# A nanobody against a Trichomonas vaginalis KilA-N domain-containing protein

A histidine on a helix of the target, able both to pack with its ring and to form hydrogen bonds, marked this site on a KilA-N domain-containing protein from Trichomonas vaginalis. The site also included a proline, a phenylalanine and an adjacent pair of acidic residues.

Target sequence: MEKKLHAKDEVMKAKDKSIQKRIPRSVPKGKEKNYKYMIYTEEMENEEDRDMVMLHLVRRNNKSFYDLAKIYKSDRNWFYRENLPISMTPNEDVKQIVQDTLPQTHYDMKGCTILTFKEDLPLLKEKITEYFDNFKQVE

Starting nanobody (VHH) sequence: EVQLVESGGGLVQAGGSLRLSCAASGSISNIHYMGWYRQAPGKQRVVVASISRDGRARYSNSVKGRFTISRDNAKNTVYLQMNSLKPEDTAVYYCWLLLYSGNQYWGQGTQVTVSS

This is the structural model for those sequences.
Amino acid sequence: MEKKLHAKDEVMKAKDKSIQKRIPRSVPKGKEKNYKYMIYTEEMENEEDRDMVMLHLVRRNNKSFYDLAKIYKSDRNWFYRENLPISMTPNEDVKQIVQDTLPQTHYDMKGCTILTFKEDLPLLKEKITEYFDNFKQVE
Amino acid sequence: EVQLVESGGGLVQAGGSLRLSCAASGSISNIHYMGWYRQAPGKQRVVVASISRDGRARYSNSVKGRFTISRDNAKNTVYLQMNSLKPEDTAVYYCWLLLYSGNQYWGQGTQVTVSS
């Protein structure tokens, strides 16, 4: 896991936090399902790292998601869910799923990013999908 | 229904070598990774090395260049050659495997003690 990804991670984290500060949280208790969640991919620049991929974890409300529309429509959109309640903690839970699924030598995590191997993506997607499918609250 | 049996642990002087073996048996299909974790007294269990079905090995930084993991897919067996052992390598070493289903299995552990 290499240091050269740190600069890109800091830029994406800063932009993400700026957008999240604008999201209002004044909706009624337990009834808000305004959030979208996406995990999108970033290809590694070095040939030596071509078997790895960077996953970016983003949660947005419906109004702030437009900044990601280009990525959402592209093949970088790896995982997507919408109509999520504010009570979910998807970034924390996705990170925990990765930690529970793979040895520590198979991932590196910084902020809202996860560096991992492409060969592990199908297993991770299965586990992440199970989490979101089982989280359906009707509240 | 999957059983992992470790062997090869023991007491060794610093600078010495040990070779760990672990055989998997039972209702085994589609092993993705095999590997070794270790747990030192009062510490959490951490990965030492892992190896994929096609032989791609990964190592923690603390053991790179000193330890070598290898795998015999026909025997469902993983090996850890530990060279240039240091007192900080003292731990219980656990065999581990991960199936393509995501199920994980652990051995009972074998003690490695490195005296100075």

All structures and verdicts on binding here came from computation, not from experiment. Numbering runs sequentially along each chain and follows no antibody scheme. A script chose the mutations, all in the binder, and each mutant was built on and compared with the best design so far.

## The base of CDR3

The first mutant had valine in place of Trp96, whose ring rested against target Pro103. The calculation strongly disfavored it. No reliable pose emerged, and a likely reason is that valine was too small to replace the broad aromatic face covering the proline.

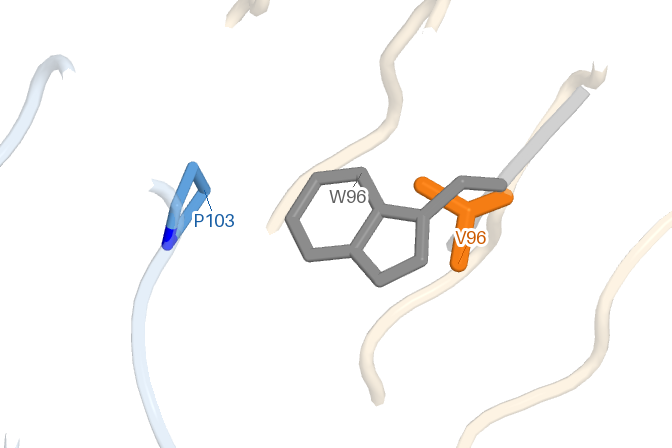
Valine (orange) in place of Trp96 (gray), overlaid on the earlier pose, with target Pro103 (blue). Throughout, dashed lines are the polar contacts of just the one model drawn; a bond that most other predictions lack is treated as absent in the text.

## CDR2 and CDR1 around target His106

The next mutant combined isoleucine in place of Arg53 with valine in place of Arg58. Arg53 had no steady partner, while Arg58 formed a salt bridge with target Asp51 and lay against target His106 and Phe117. Predicted binding was stronger, and both mutations were carried forward.

Ile53 also lacked a steady partner, whereas Val58 sat against target Thr105, His106 and Phe117. Hydrogen bonds appeared from binder Ser50 to target His106 and from the backbone of binder Ser101 to target Lys127. A compact nonpolar side chain may have suited this partly aromatic patch, but neither mutation was tested alone.

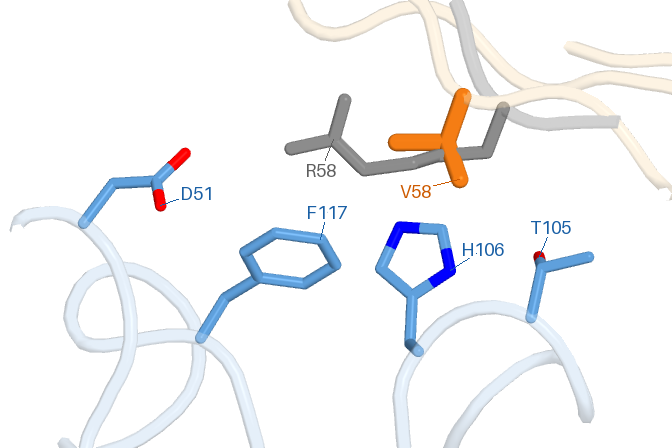
Valine in place of Arg58, with target Asp51, Thr105, His106 and Phe117.

Asparagine was then tried in place of Tyr33, a CDR1 residue that hydrogen-bonded to target His106, Glu119 and Asp120 and packed against His106 and Asp120. This mutant scored far below the best design so far. It could not be placed confidently on the target, perhaps because asparagine, though polar, lacked tyrosine's reach and ring.

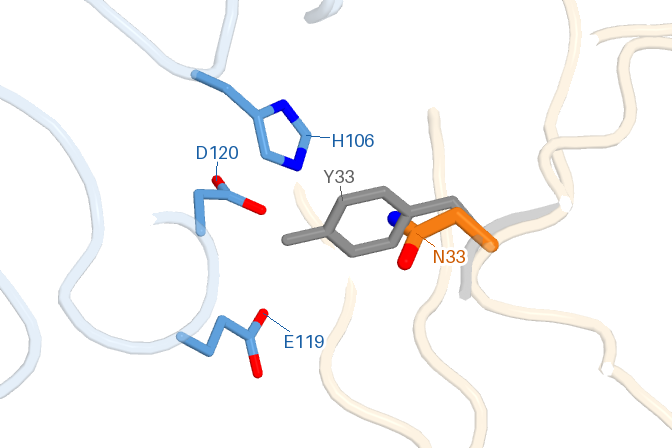
Asparagine in place of Tyr33, overlaid on the earlier pose, with target His106, Glu119 and Asp120.

Aspartate went in place of Ser50, a CDR2 hydrogen-bond partner of target His106. The mutation was computed to be favorable and was kept. Asp50 retained the bond and also packed against the histidine, although binder His32 lost its hydrogen bond to target Asp120 and binder Tyr33 lost its bond to target Glu119. The carboxylate may have been a better partner for the imidazole than a small hydroxyl was.

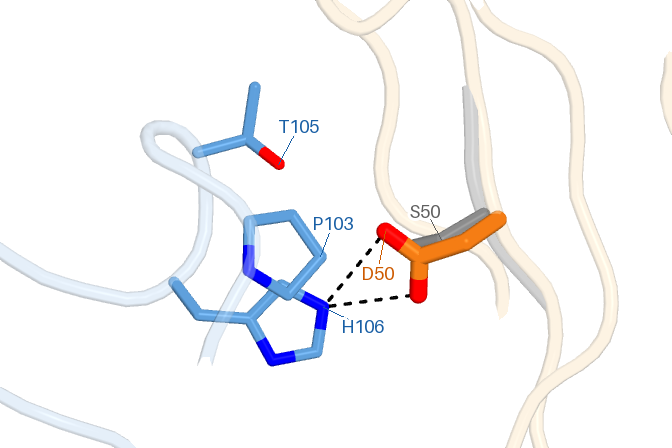
Aspartate in place of Ser50, with target Pro103, Thr105 and His106.

## CDR3 beside target Lys127

One mutant carried threonine in place of Ser101, whose backbone hydrogen-bonded to target Lys127. Predicted affinity was essentially unchanged, and serine stayed. The backbone bond survived, suggesting that there was room for an extra methyl group.

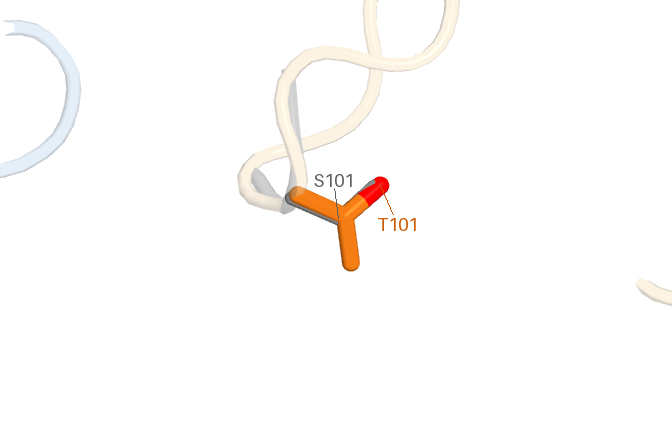
Threonine in place of Ser101, with the earlier binder overlaid on the new pose.

Valine in place of Ser101 altered the same backbone partner of target Lys127. Predicted binding was much weaker. Val101 lost the bond and only grazed target Leu123 and Lys127. Because valine resembles threonine in shape, the missing hydroxyl was a plausible cause, and it may have helped the loop present its backbone.

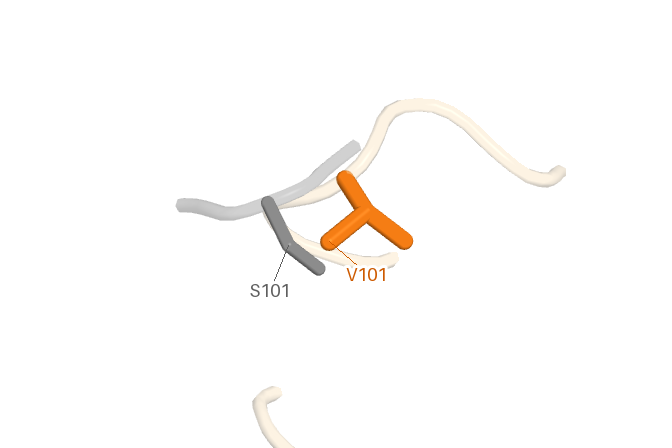
Valine in place of Ser101.

## CDR2 and CDR1 near target Thr105 and Glu119

Threonine was put in place of Tyr59, which only brushed target Thr105. The mutant scored about level with the best design so far and was not kept. Thr59 made no steady contact, and binder His32 regained its hydrogen bond to target Asp120. This peripheral ring apparently contributed little.

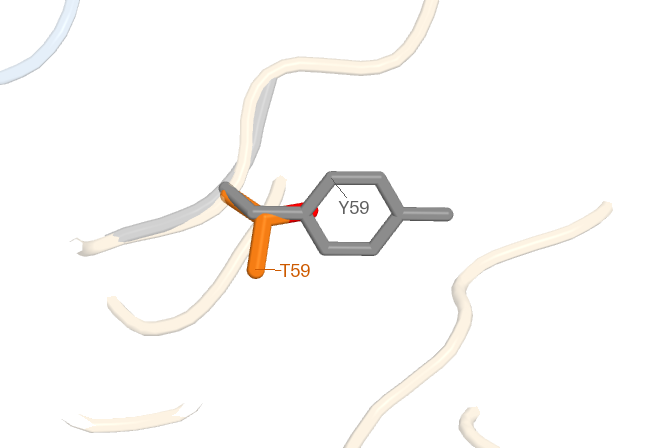
Threonine in place of Tyr59.

Next came histidine in place of Ser52, a residue in faint contact with target Glu119. The change was computed to be highly unfavorable. With no dependable pose, the contacts offered no explanation, though a ring may have been too bulky here.

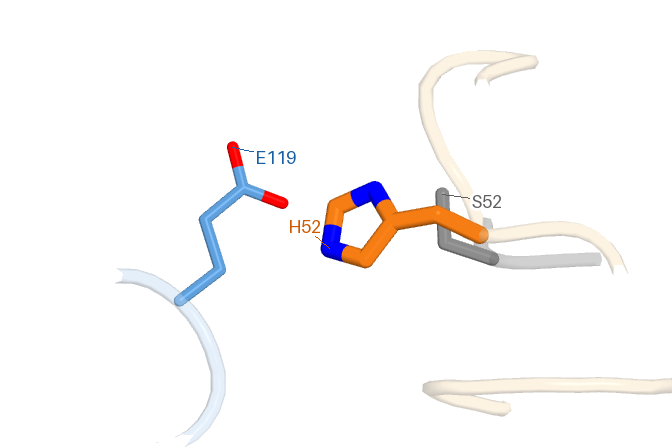
Histidine in place of Ser52, with target Glu119.

A double mutant had arginine in place of Tyr33 and threonine in place of Val58. Tyr33 lay against target His106 and Asp120 and hydrogen-bonded to the latter, while Val58 touched target Thr105 and Phe117. Predicted affinity was far lower.

Arg33 still met target His106 and formed salt bridges with target Glu119 and Asp120, while Thr58 packed only against His106. Binder His32 traded packing against Glu119 for a hydrogen bond to Asp120, binder Arg56 gained packing against Glu119, and binder Ser101 lost its bond to target Lys127. The new charge pairs apparently could not offset the losses, but the blame could not be assigned to either mutation.

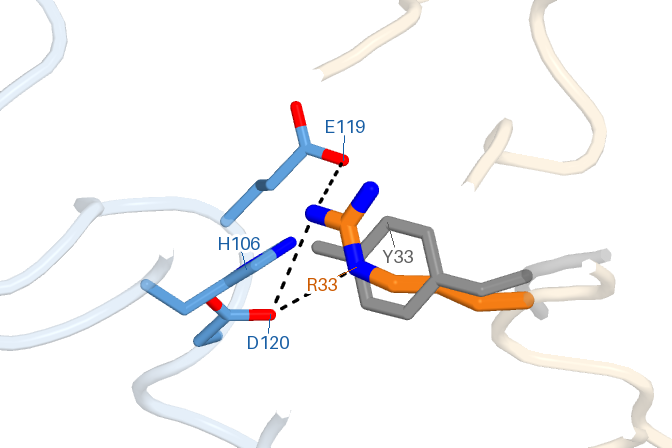
Arginine in place of Tyr33, with target His106, Glu119 and Asp120.

## CDR3 along the target's Leu123 helix

Serine was tried in place of Gly102, which lightly touched target Leu123 and Lys127. The mutant was heavily disfavored by the calculation. Ser102 packed against Lys127 and hydrogen-bonded to it, but the backbone bond from binder Ser101 disappeared. Even a small side chain may have shifted the loop.

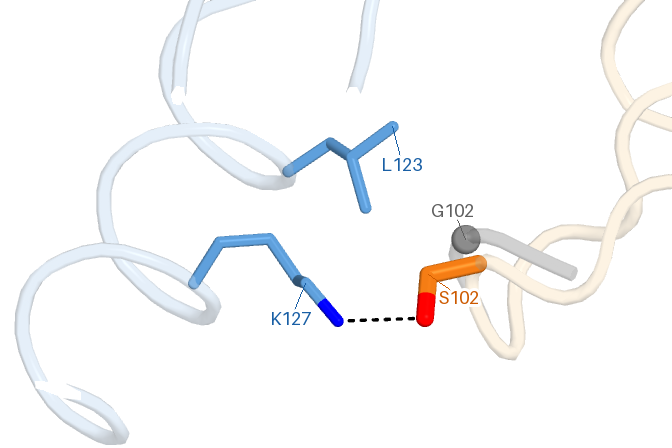
Serine in place of Gly102, with target Leu123 and Lys127.

Leucine in place of Gly102 brought a nonpolar side chain to the same glancing contact with target Leu123 and Lys127. It scored far below the best design so far. No trustworthy pose was found, consistent with a need for glycine's small size or backbone freedom.

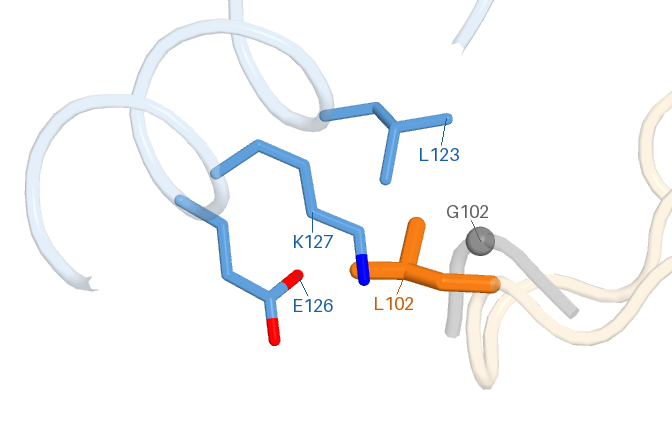
Leucine in place of Gly102, overlaid on the earlier pose, with target Leu123, Glu126 and Lys127.

Lysine went in place of Tyr100, which skimmed target Leu123 and Glu126. The calculation favored this mutant, and it became the best design so far. Lys100 touched the same two residues just as lightly, and binder His32 recovered its hydrogen bond to target Asp120. That bond had also returned with Thr59 without a net gain, so the contacts did not fully explain the result. Longer-range attraction to the acidic helix may have helped.

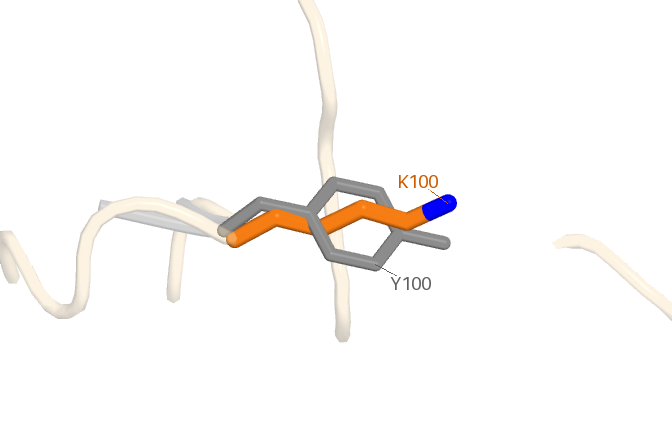
Lysine in place of Tyr100.

## The target's charged residues Glu119, Asp120 and Lys127

Phenylalanine in place of Tyr33 was paired with threonine in place of Arg56. Tyr33 rested against target His106, Glu119 and Asp120 and hydrogen-bonded to Asp120, while Arg56 formed a salt bridge with Glu119. Predicted binding was far weaker. The complex could not be modelled with confidence, possibly because the acidic pair lost two polar partners at once, and the mutations' separate effects were unresolved.

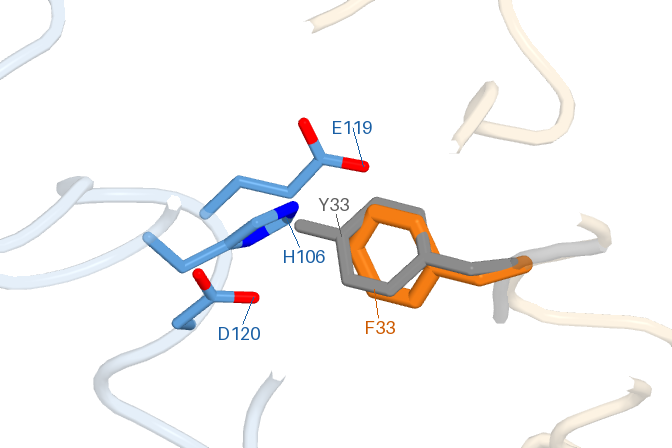
Phenylalanine in place of Tyr33, overlaid on the earlier pose, with target His106, Glu119 and Asp120.

Another mutant had glutamate in place of Gly102, still in marginal contact with target Leu123 and Lys127. This was computed to be very unfavorable. Glu102 packed against both and formed a salt bridge with Lys127, yet binder Ser101 again lost its backbone bond. Polar, nonpolar and charged replacements had all fared badly, which pointed to loop geometry as the likely constraint.

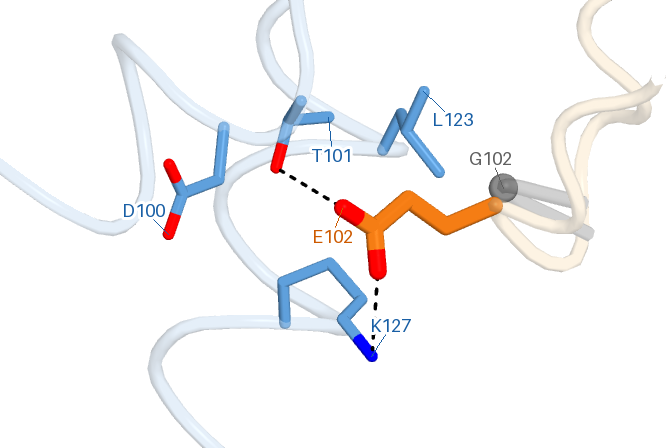
Glutamate in place of Gly102, with target Asp100, Thr101, Leu123 and Lys127.

Phenylalanine in place of Tyr33 was also tested alone, changing the residue that packed against target His106, Glu119 and Asp120 and hydrogen-bonded to Asp120. Predicted affinity was much lower. Phe33 kept only the His106 contact, binder Asp50 gained a hydrogen bond to target Thr105, and binder Asp54 came close to the like-charged target Glu119. Since only a hydroxyl had been removed, that group probably helped hold the ring against the acidic pair.

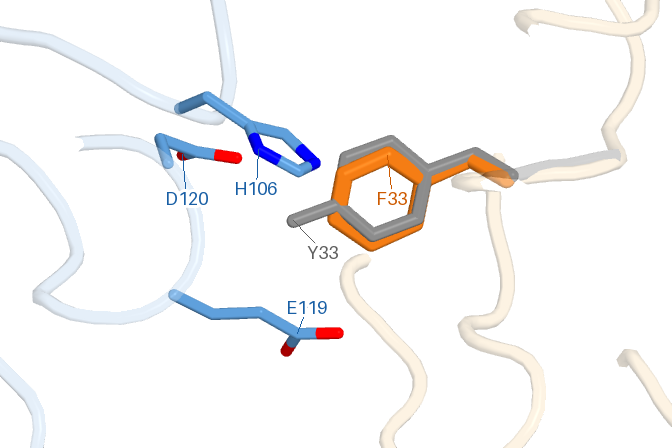
Phenylalanine in place of Tyr33, with target His106, Glu119 and Asp120.

## The whole interface

The best design overall carried isoleucine in place of Arg53, valine in place of Arg58, aspartate in place of Ser50 and lysine in place of Tyr100. It scored far above the starting nanobody, and its interface was predicted with confidence.

Final sequence: EVQLVESGGGLVQAGGSLRLSCAASGSISNIHYMGWYRQAPGKQRVVVADISIDGRAVYSNSVKGRFTISRDNAKNTVYLQMNSLKPEDTAVYYCWLLLKSGNQYWGQGTQVTVSS

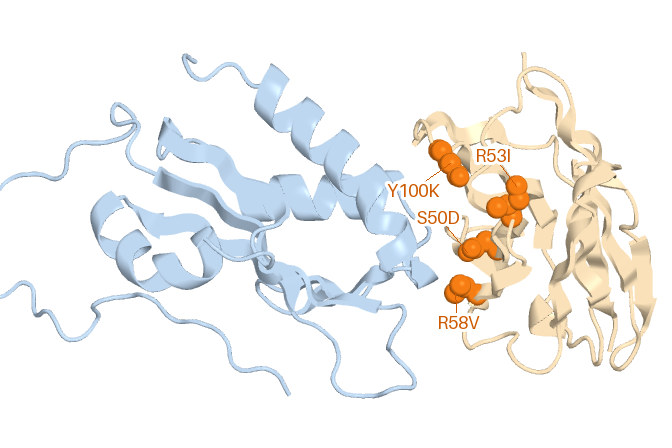
The final complex, with the target pale blue, the binder pale orange and the side chains that differ from the start as orange spheres.

Around target His106, the predictions favored a binder with tyrosine at position 33, aspartate at 50 and a compact nonpolar valine at 58, the last introduced only together with Ile53. Tyr33 also reached target Glu119 and Asp120, supported by binder His32 and Arg56. Target Pro103 was covered by the binder's large aromatic Trp96 and framework Val47.

Along CDR3, the predictions favored lysine over tyrosine at position 100, a small hydroxyl-bearing residue at 101 and glycine at 102, preserving the backbone bond to target Lys127. Binder Leu98 lay against target Leu123 and binder Gln104 bonded to the backbone of target Asp100, though neither was varied.

The calculation disfavored shrinking Trp96 to valine, removing the hydroxyl at binder position 33 or 101, putting histidine at 52, and every side chain tried at 102. New salt bridges did not rescue predicted binding in the mutants that lost the backbone bond to target Lys127.